# Mutating a nanobody against a Micrococcaceae nucleotidyltransferase domain-containing protein

The target is a nucleotidyltransferase domain-containing protein from Micrococcaceae.

Target sequence: MIQAAKGTDLFIEFLSQRIGLWPLSPLQVTLFGSAARGDMGNRSDIDLLFIIPDGASDDLYERIADLAVEAYGLTGNDVRPMTYEAAEVHVAPIFDSITSEGIHVYGDEGWLRRRLAGKTAA

Starting nanobody, numbered sequentially along the chain: QVQLQESGGGLVQAGGSLRLSCAASGRTSRIYAMAWFRQTPGKEREFVAAIKLFTLRTLYADSVKGRLTISRGNAKNTVSLQMNVLKPDDTAVYYCAAEIQKPFNEFDYWGQGTQVTVSS

All structures and binding outcomes here come from computation, and none has been measured.

1. What happens when the starting nanobody, our baseline, takes Tyr32Asp and Phe104Gln? Predicted affinity is lower. Tyr32 in CDR1 rests against target Arg80 and Pro81, while Phe104 in CDR3 only grazes that arginine. Aspartate might seem a natural partner for arginine, but it gives up the ring's broad packing surface. The variant has no reliable pose, and neither mutation can be blamed alone.

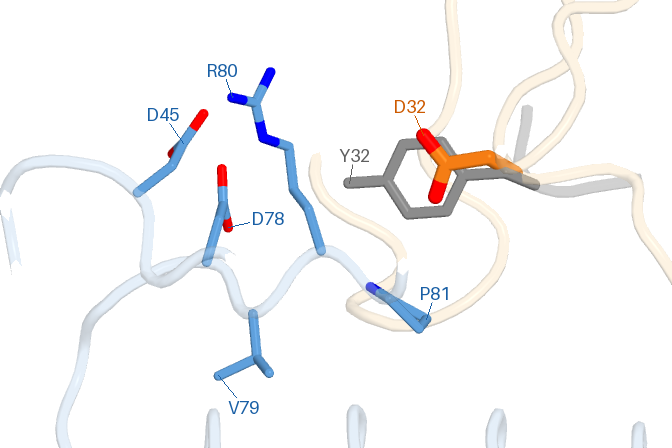
Tyr32Asp near target Arg80 and Pro81, with the old side chain gray, the new one orange and target residues blue. Only one of the repeated predictions is pictured each time, with dashes for its possible hydrogen bonds; the text goes by what most predictions agree on, which may be fewer bonds.

2. How do Lys52Ile and Arg57Ser fare in CDR2? The variant is inferior by the score. Both original side chains form salt bridges with target Asp78, and the lysine also pairs with target Asp45. Removing both positive charges plausibly leaves this acidic patch without a partner, though the new contacts cannot be assigned.

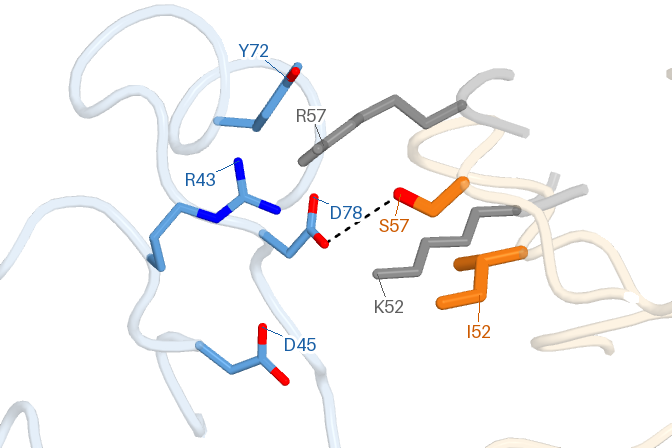
Lys52Ile and Arg57Ser with target Arg43, Asp45, Tyr72 and Asp78.

3. What does Gln101Asn do in CDR3? It lowers predicted affinity. Binder Gln101 lies along a target strand, touching Pro81 and hydrogen-bonding to Thr83, including a bond between backbones. Asparagine keeps the amide but is one carbon shorter. No dependable pose emerges, so it is only an inference that this position needs reach.

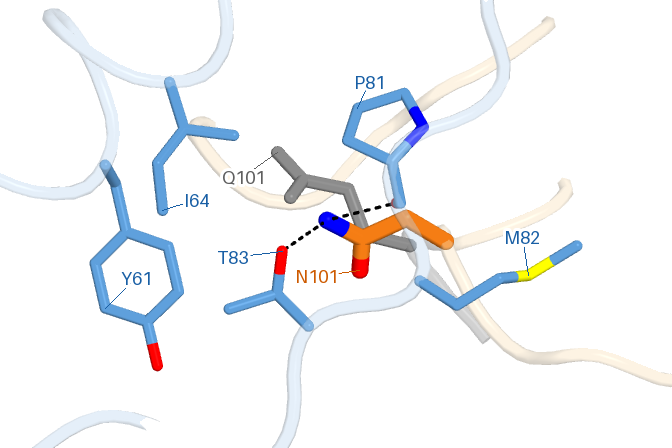
Gln101Asn beside target Pro81, Met82 and Thr83.

4. What about Phe54Met with Gln101Trp? By the score, this pair is inferior to the baseline. Binder Phe54 covers Ala65 and Ala68 on a target helix, along with nearby Pro81. Methionine replaces that ring with a flexible chain, while tryptophan brings a large, rigid group toward the target strand. Crowding is possible, but the variant's placement is too uncertain to confirm it.

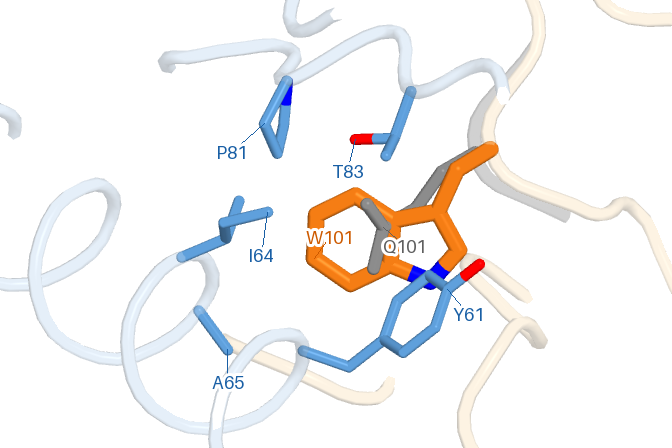
Gln101Trp among target Tyr61, Ile64, Ala65, Pro81 and Thr83.

5. Where does Tyr32Arg alone leave the nanobody? Its predicted affinity falls. The tyrosine ring that lies on target Arg80 and Pro81 gives way to a positive side chain, and the complex is no longer modelled with confidence. Repulsion from target Arg80 could contribute, but lost tyrosine contacts would also account for the aspartate variant.

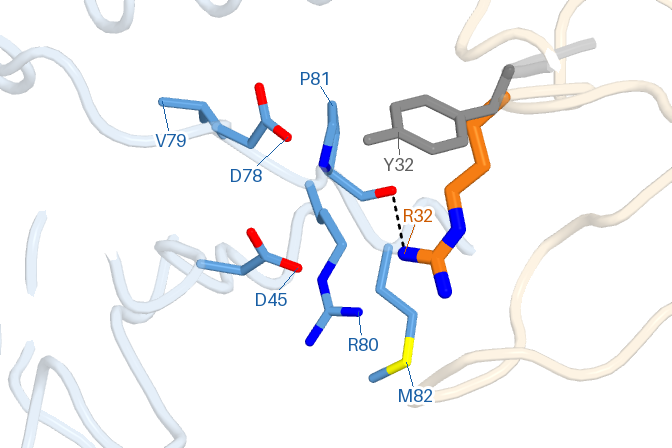
Tyr32Arg with target Asp78, Arg80 and Pro81.

6. How does Phe54Leu combine with Phe104Tyr? The result is inferior by the score. Leucine keeps a hydrophobic group where the binder meets target Ala65, Ala68 and Pro81, and tyrosine adds a hydroxyl to a ring that hardly reaches target Arg80. The old contacts do not explain this result, and the new ones are uncertain.

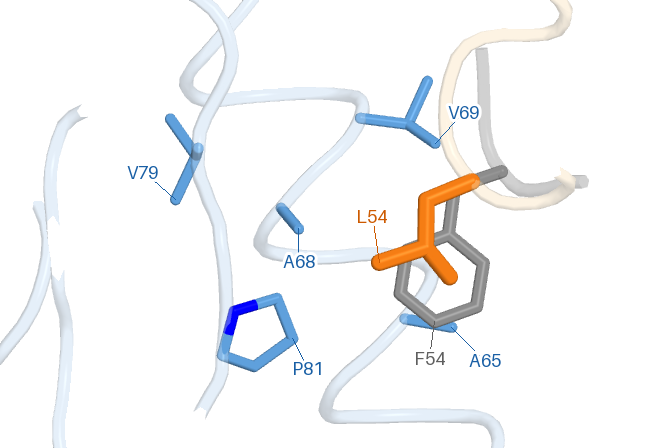
Phe54Leu near target Ala65, Ala68, Val69 and Pro81.

7. What follows from Tyr32Phe and Arg57Tyr? Predicted affinity is lower than the baseline's. Binder position 32 keeps its ring but loses its hydroxyl, and position 57 loses the charge that pairs with target Asp78 while acquiring a bulky ring. Either change could matter, and there is no trustworthy pose to help separate them.

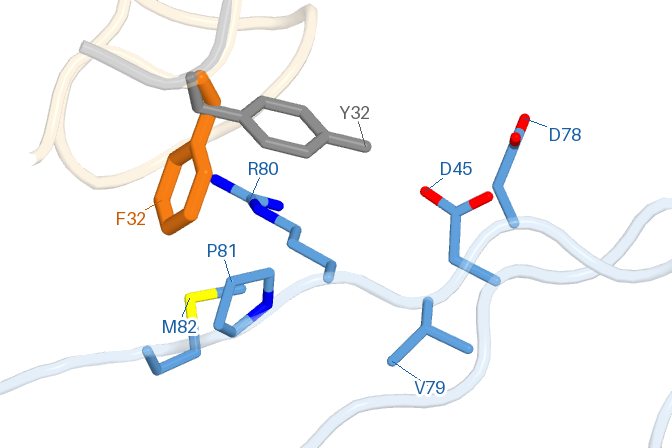
Tyr32Phe, overlaid on the earlier design's pose, near target Arg80 and Pro81.

8. And if the mutations are Phe54Ile and Gln101Leu? The score rates the variant inferior. Both original residues touch target Pro81, and both replacements are branched and hydrophobic. Such chemistry seems suited to proline and alanine surfaces, so shape may be the difficulty, although the variant cannot be placed securely.

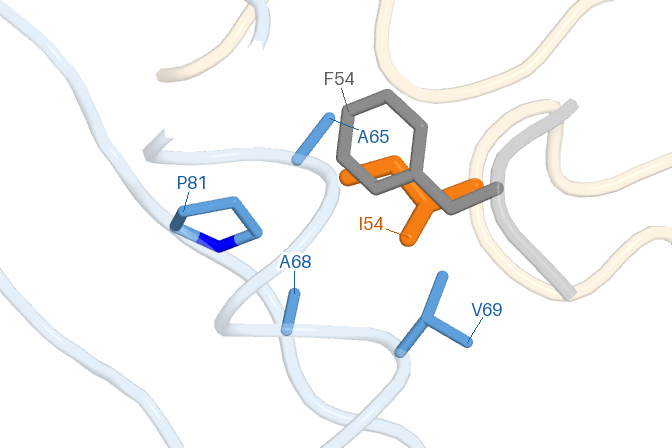
Phe54Ile with target Ala65, Ala68, Val69 and Pro81.

9. What is the effect of Arg30Phe with Arg57Leu? Predicted affinity drops. Binder Arg30 leans on target Tyr61, hydrogen-bonds to the target backbone at Thr83 and pairs with target Glu88. Binder Arg57 pairs with target Asp78. The new arrangement is unresolved, but hydrophobic side chains cannot make these polar contacts, which may explain the loss.

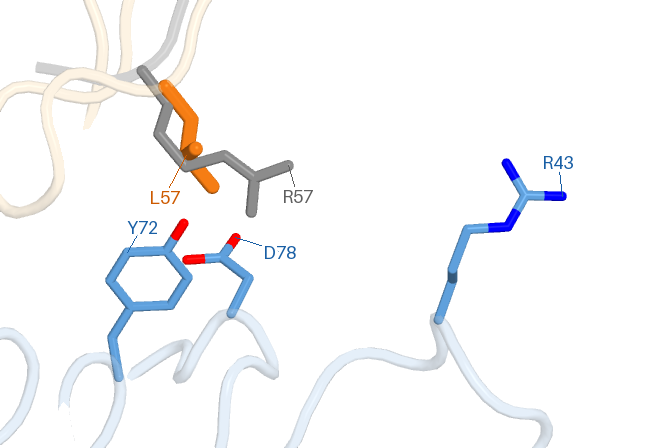
Arg57Leu beside target Arg43, Tyr72 and Asp78.

10. What does Lys52Glu do on its own? It makes the design inferior by the score. The lysine bridges target Asp45 and Asp78, so glutamate would bring a third negative charge to that spot. No convincing pose is found, but this single mutation suggests that the positive charge matters.

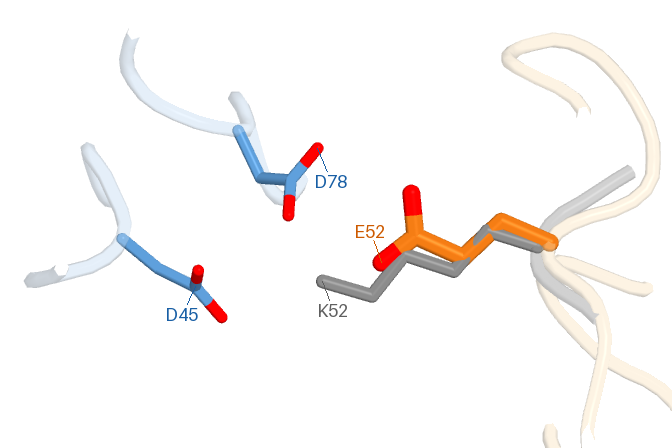
Lys52Glu, overlaid on the earlier design's pose, with target Asp45 and Asp78.

11. How does Gln101Met compare? Predicted affinity is higher, and this variant becomes the baseline. Methionine retains contact with target Pro81 and Thr83, including the bond between backbones, and also reaches target Ala65. A long, unbranched, nonpolar chain seems to fit between strand and helix, a combination that asparagine, tryptophan and leucine do not offer. Elsewhere, binder Arg27 switches its salt bridge from target Glu85 to Asp58, and binder Arg30 loses its bonds to target Thr83 and Glu88.

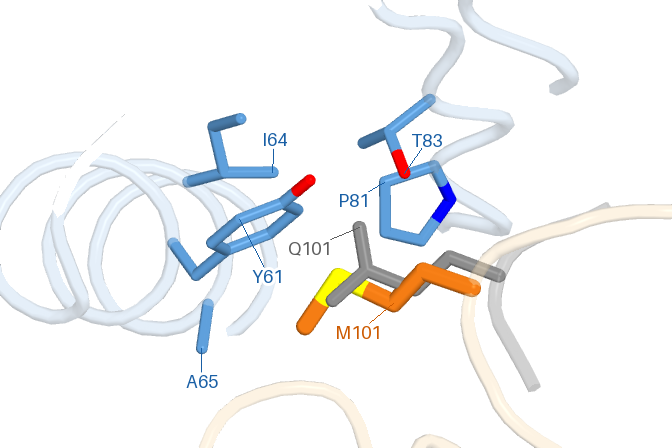
Gln101Met among target Ile64, Ala65, Pro81 and Thr83.

12. What happens with Lys52His and Arg57His on this baseline? The variant is far inferior by the score. Histidine is shorter than either original residue and mostly uncharged at neutral pH, so it probably cannot sustain the salt bridges to target Asp45 and Asp78. Its actual contacts remain undetermined.

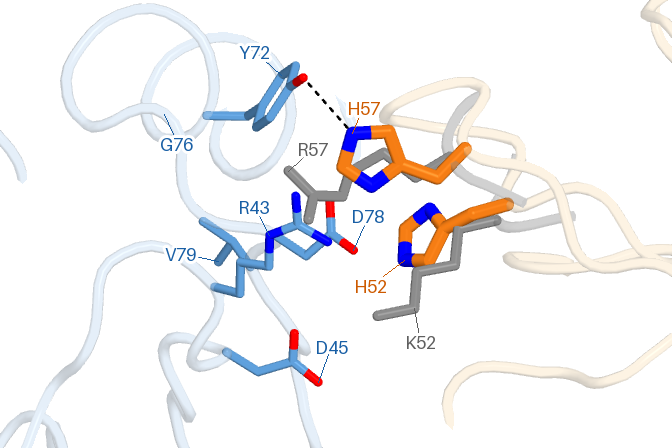
Lys52His and Arg57His near target Arg43, Asp45, Tyr72 and Asp78.

13. Where do Phe54Ala and Ile100Leu lead? The pair is superior by the score, and both are carried forward. The phenylalanine covers target Ala65, Ala68, Val69 and Pro81, whereas alanine only brushes Ala65 and Val69. Binder position 100 has no persistent target contact before or after. Binder Arg30 gains a salt bridge to target Glu85, and binder Arg57 a hydrogen bond to target Tyr72. Removing bulk may let the loops settle, which would fit the losses with larger replacements at 54, but neither mutation is isolated.

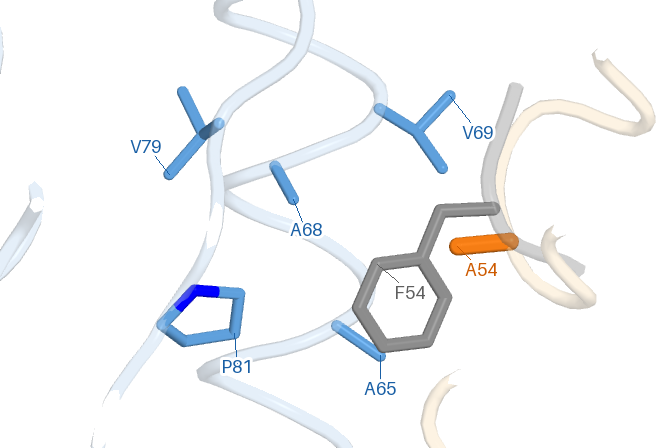
Phe54Ala with target Ala65, Ala68, Val69 and Pro81.

14. What about Arg57Thr together with Phe104Asn? Predicted affinity rises, and both join the baseline. Threonine still touches target Tyr72 and Asp78, trading the arginine's salt bridge and its hydrogen bond to Tyr72 for a hydrogen bond to Asp78. It also removes a positive charge near target Arg43, perhaps easing repulsion while binder Lys52 still serves the acidic patch. Binder Asn104 makes no lasting contact, and binder Met101 loses a backbone hydrogen bond to target Thr83. The credit belongs to the pair.

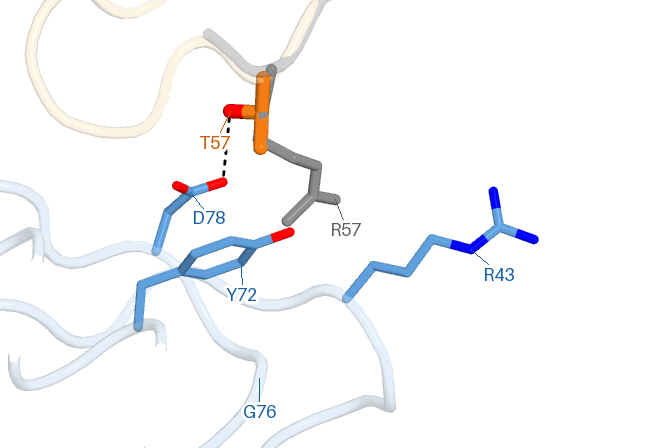
Arg57Thr beside target Arg43, Tyr72 and Asp78.

15. How do Tyr32Phe and Thr55Lys fare? Predicted affinity is much lower. In the baseline, binder Thr55 nestles against target Tyr72 and Asp78 and hydrogen-bonds to the latter. Lysine offers a complementary charge but may be too long for that space. The missing hydroxyl at binder position 32, shared with variant 7, is another suspect, and no reliable pose settles the matter.

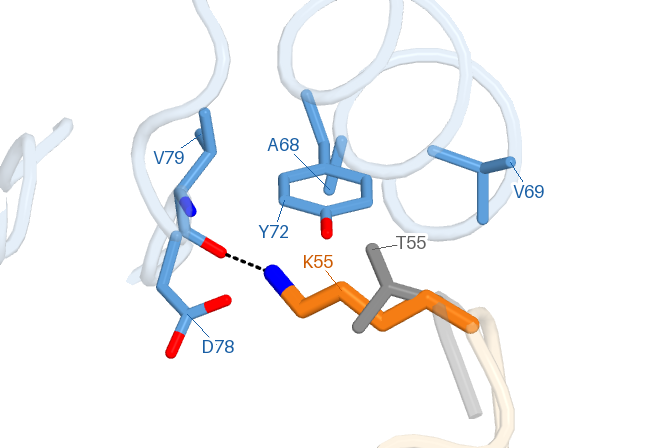
Thr55Lys near target Val69, Tyr72 and Asp78.

16. What comes of Leu53Val with Glu106Gly? This variant is superior by the score and becomes the baseline. Neither position holds a consistent target contact, before or after. Binder Met101 gains packing against target Thr83, while framework Lys76 loses its salt bridge to target Glu62. These contacts do not explain the gain, though an indirect effect on loop shape is possible.

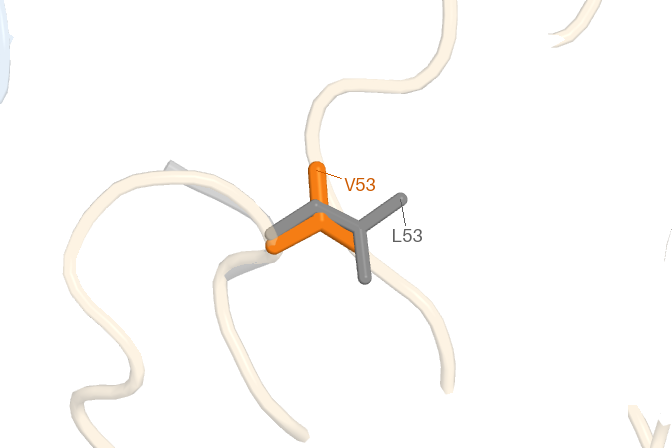
Leu53Val, with no target residue close enough to be drawn.

17. What do Arg30Ile and Lys52Ile do? They leave the design far inferior by the score. The isoleucines still touch target Tyr61 and Asp78, respectively, but the salt bridges to target Asp58, Asp45 and Asp78 vanish, as does a hydrogen bond to the target backbone at Ala56. Binder Thr55, Thr57 and Met101 each lose some packing, and new hydrogen bonds from binder Arg27 and Lys102 apparently fail to compensate. Touching these acidic regions seems insufficient without complementary charge.

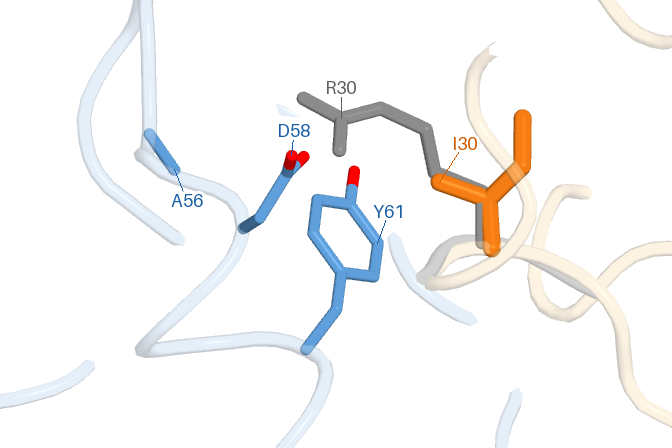
Arg30Ile with target Ala56, Asp58 and Tyr61.

The best design is variant 16, whose predicted affinity is far higher than the starting nanobody's and whose interface is modelled with confidence. It carries Leu53Val, Phe54Ala, Arg57Thr, Ile100Leu, Gln101Met, Phe104Asn and Glu106Gly.

Final sequence: QVQLQESGGGLVQAGGSLRLSCAASGRTSRIYAMAWFRQTPGKEREFVAAIKVATLTTLYADSVKGRLTISRGNAKNTVSLQMNVLKPDDTAVYYCAAELMKPNNGFDYWGQGTQVTVSS

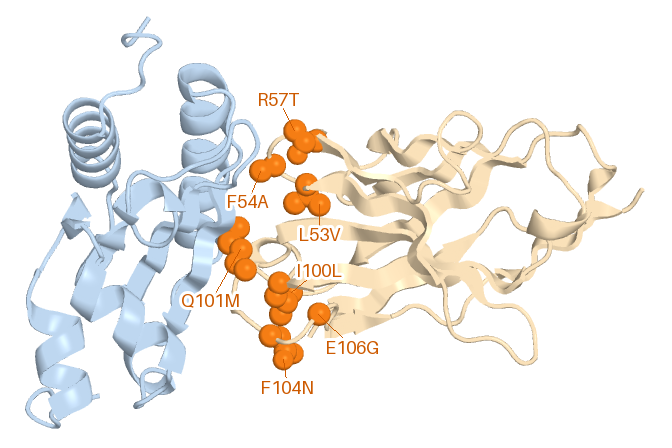
The whole final complex, with the target pale blue, the binder pale orange and side chains that differ from the start as orange spheres.

What, then, does this target want? The predictions favor positive charge facing its acidic residues: binder Lys52 at target Asp45 and Asp78 and, on less direct evidence, binder Arg30 at target Asp58. They favor small side chains along CDR2, with Ala54 against target Ala65, and binder Thr55 and Thr57 touching target Tyr72 while hydrogen-bonding to Asp78.

Along the target strand, the predictions favor binder Tyr32 over target Arg80 and Pro81, and a flexible, nonpolar Met101 reaching target Ile64, Ala65, Pro81 and Thr83. The final model also pairs binder Glu99 with target Arg80, binder Lys102 with target Glu88, and binder Pro103 with target Met82 and Tyr84, although no variant tests these three.

They disfavor neutralizing or reversing the binder's charge at 52 and shortening its side chain at 101. Every variant that replaces Tyr32 also has lower predicted affinity. Paired mutations more tentatively warn against hydrophobic residues at 30, lysine at 55, and branched or bulky residues at 101.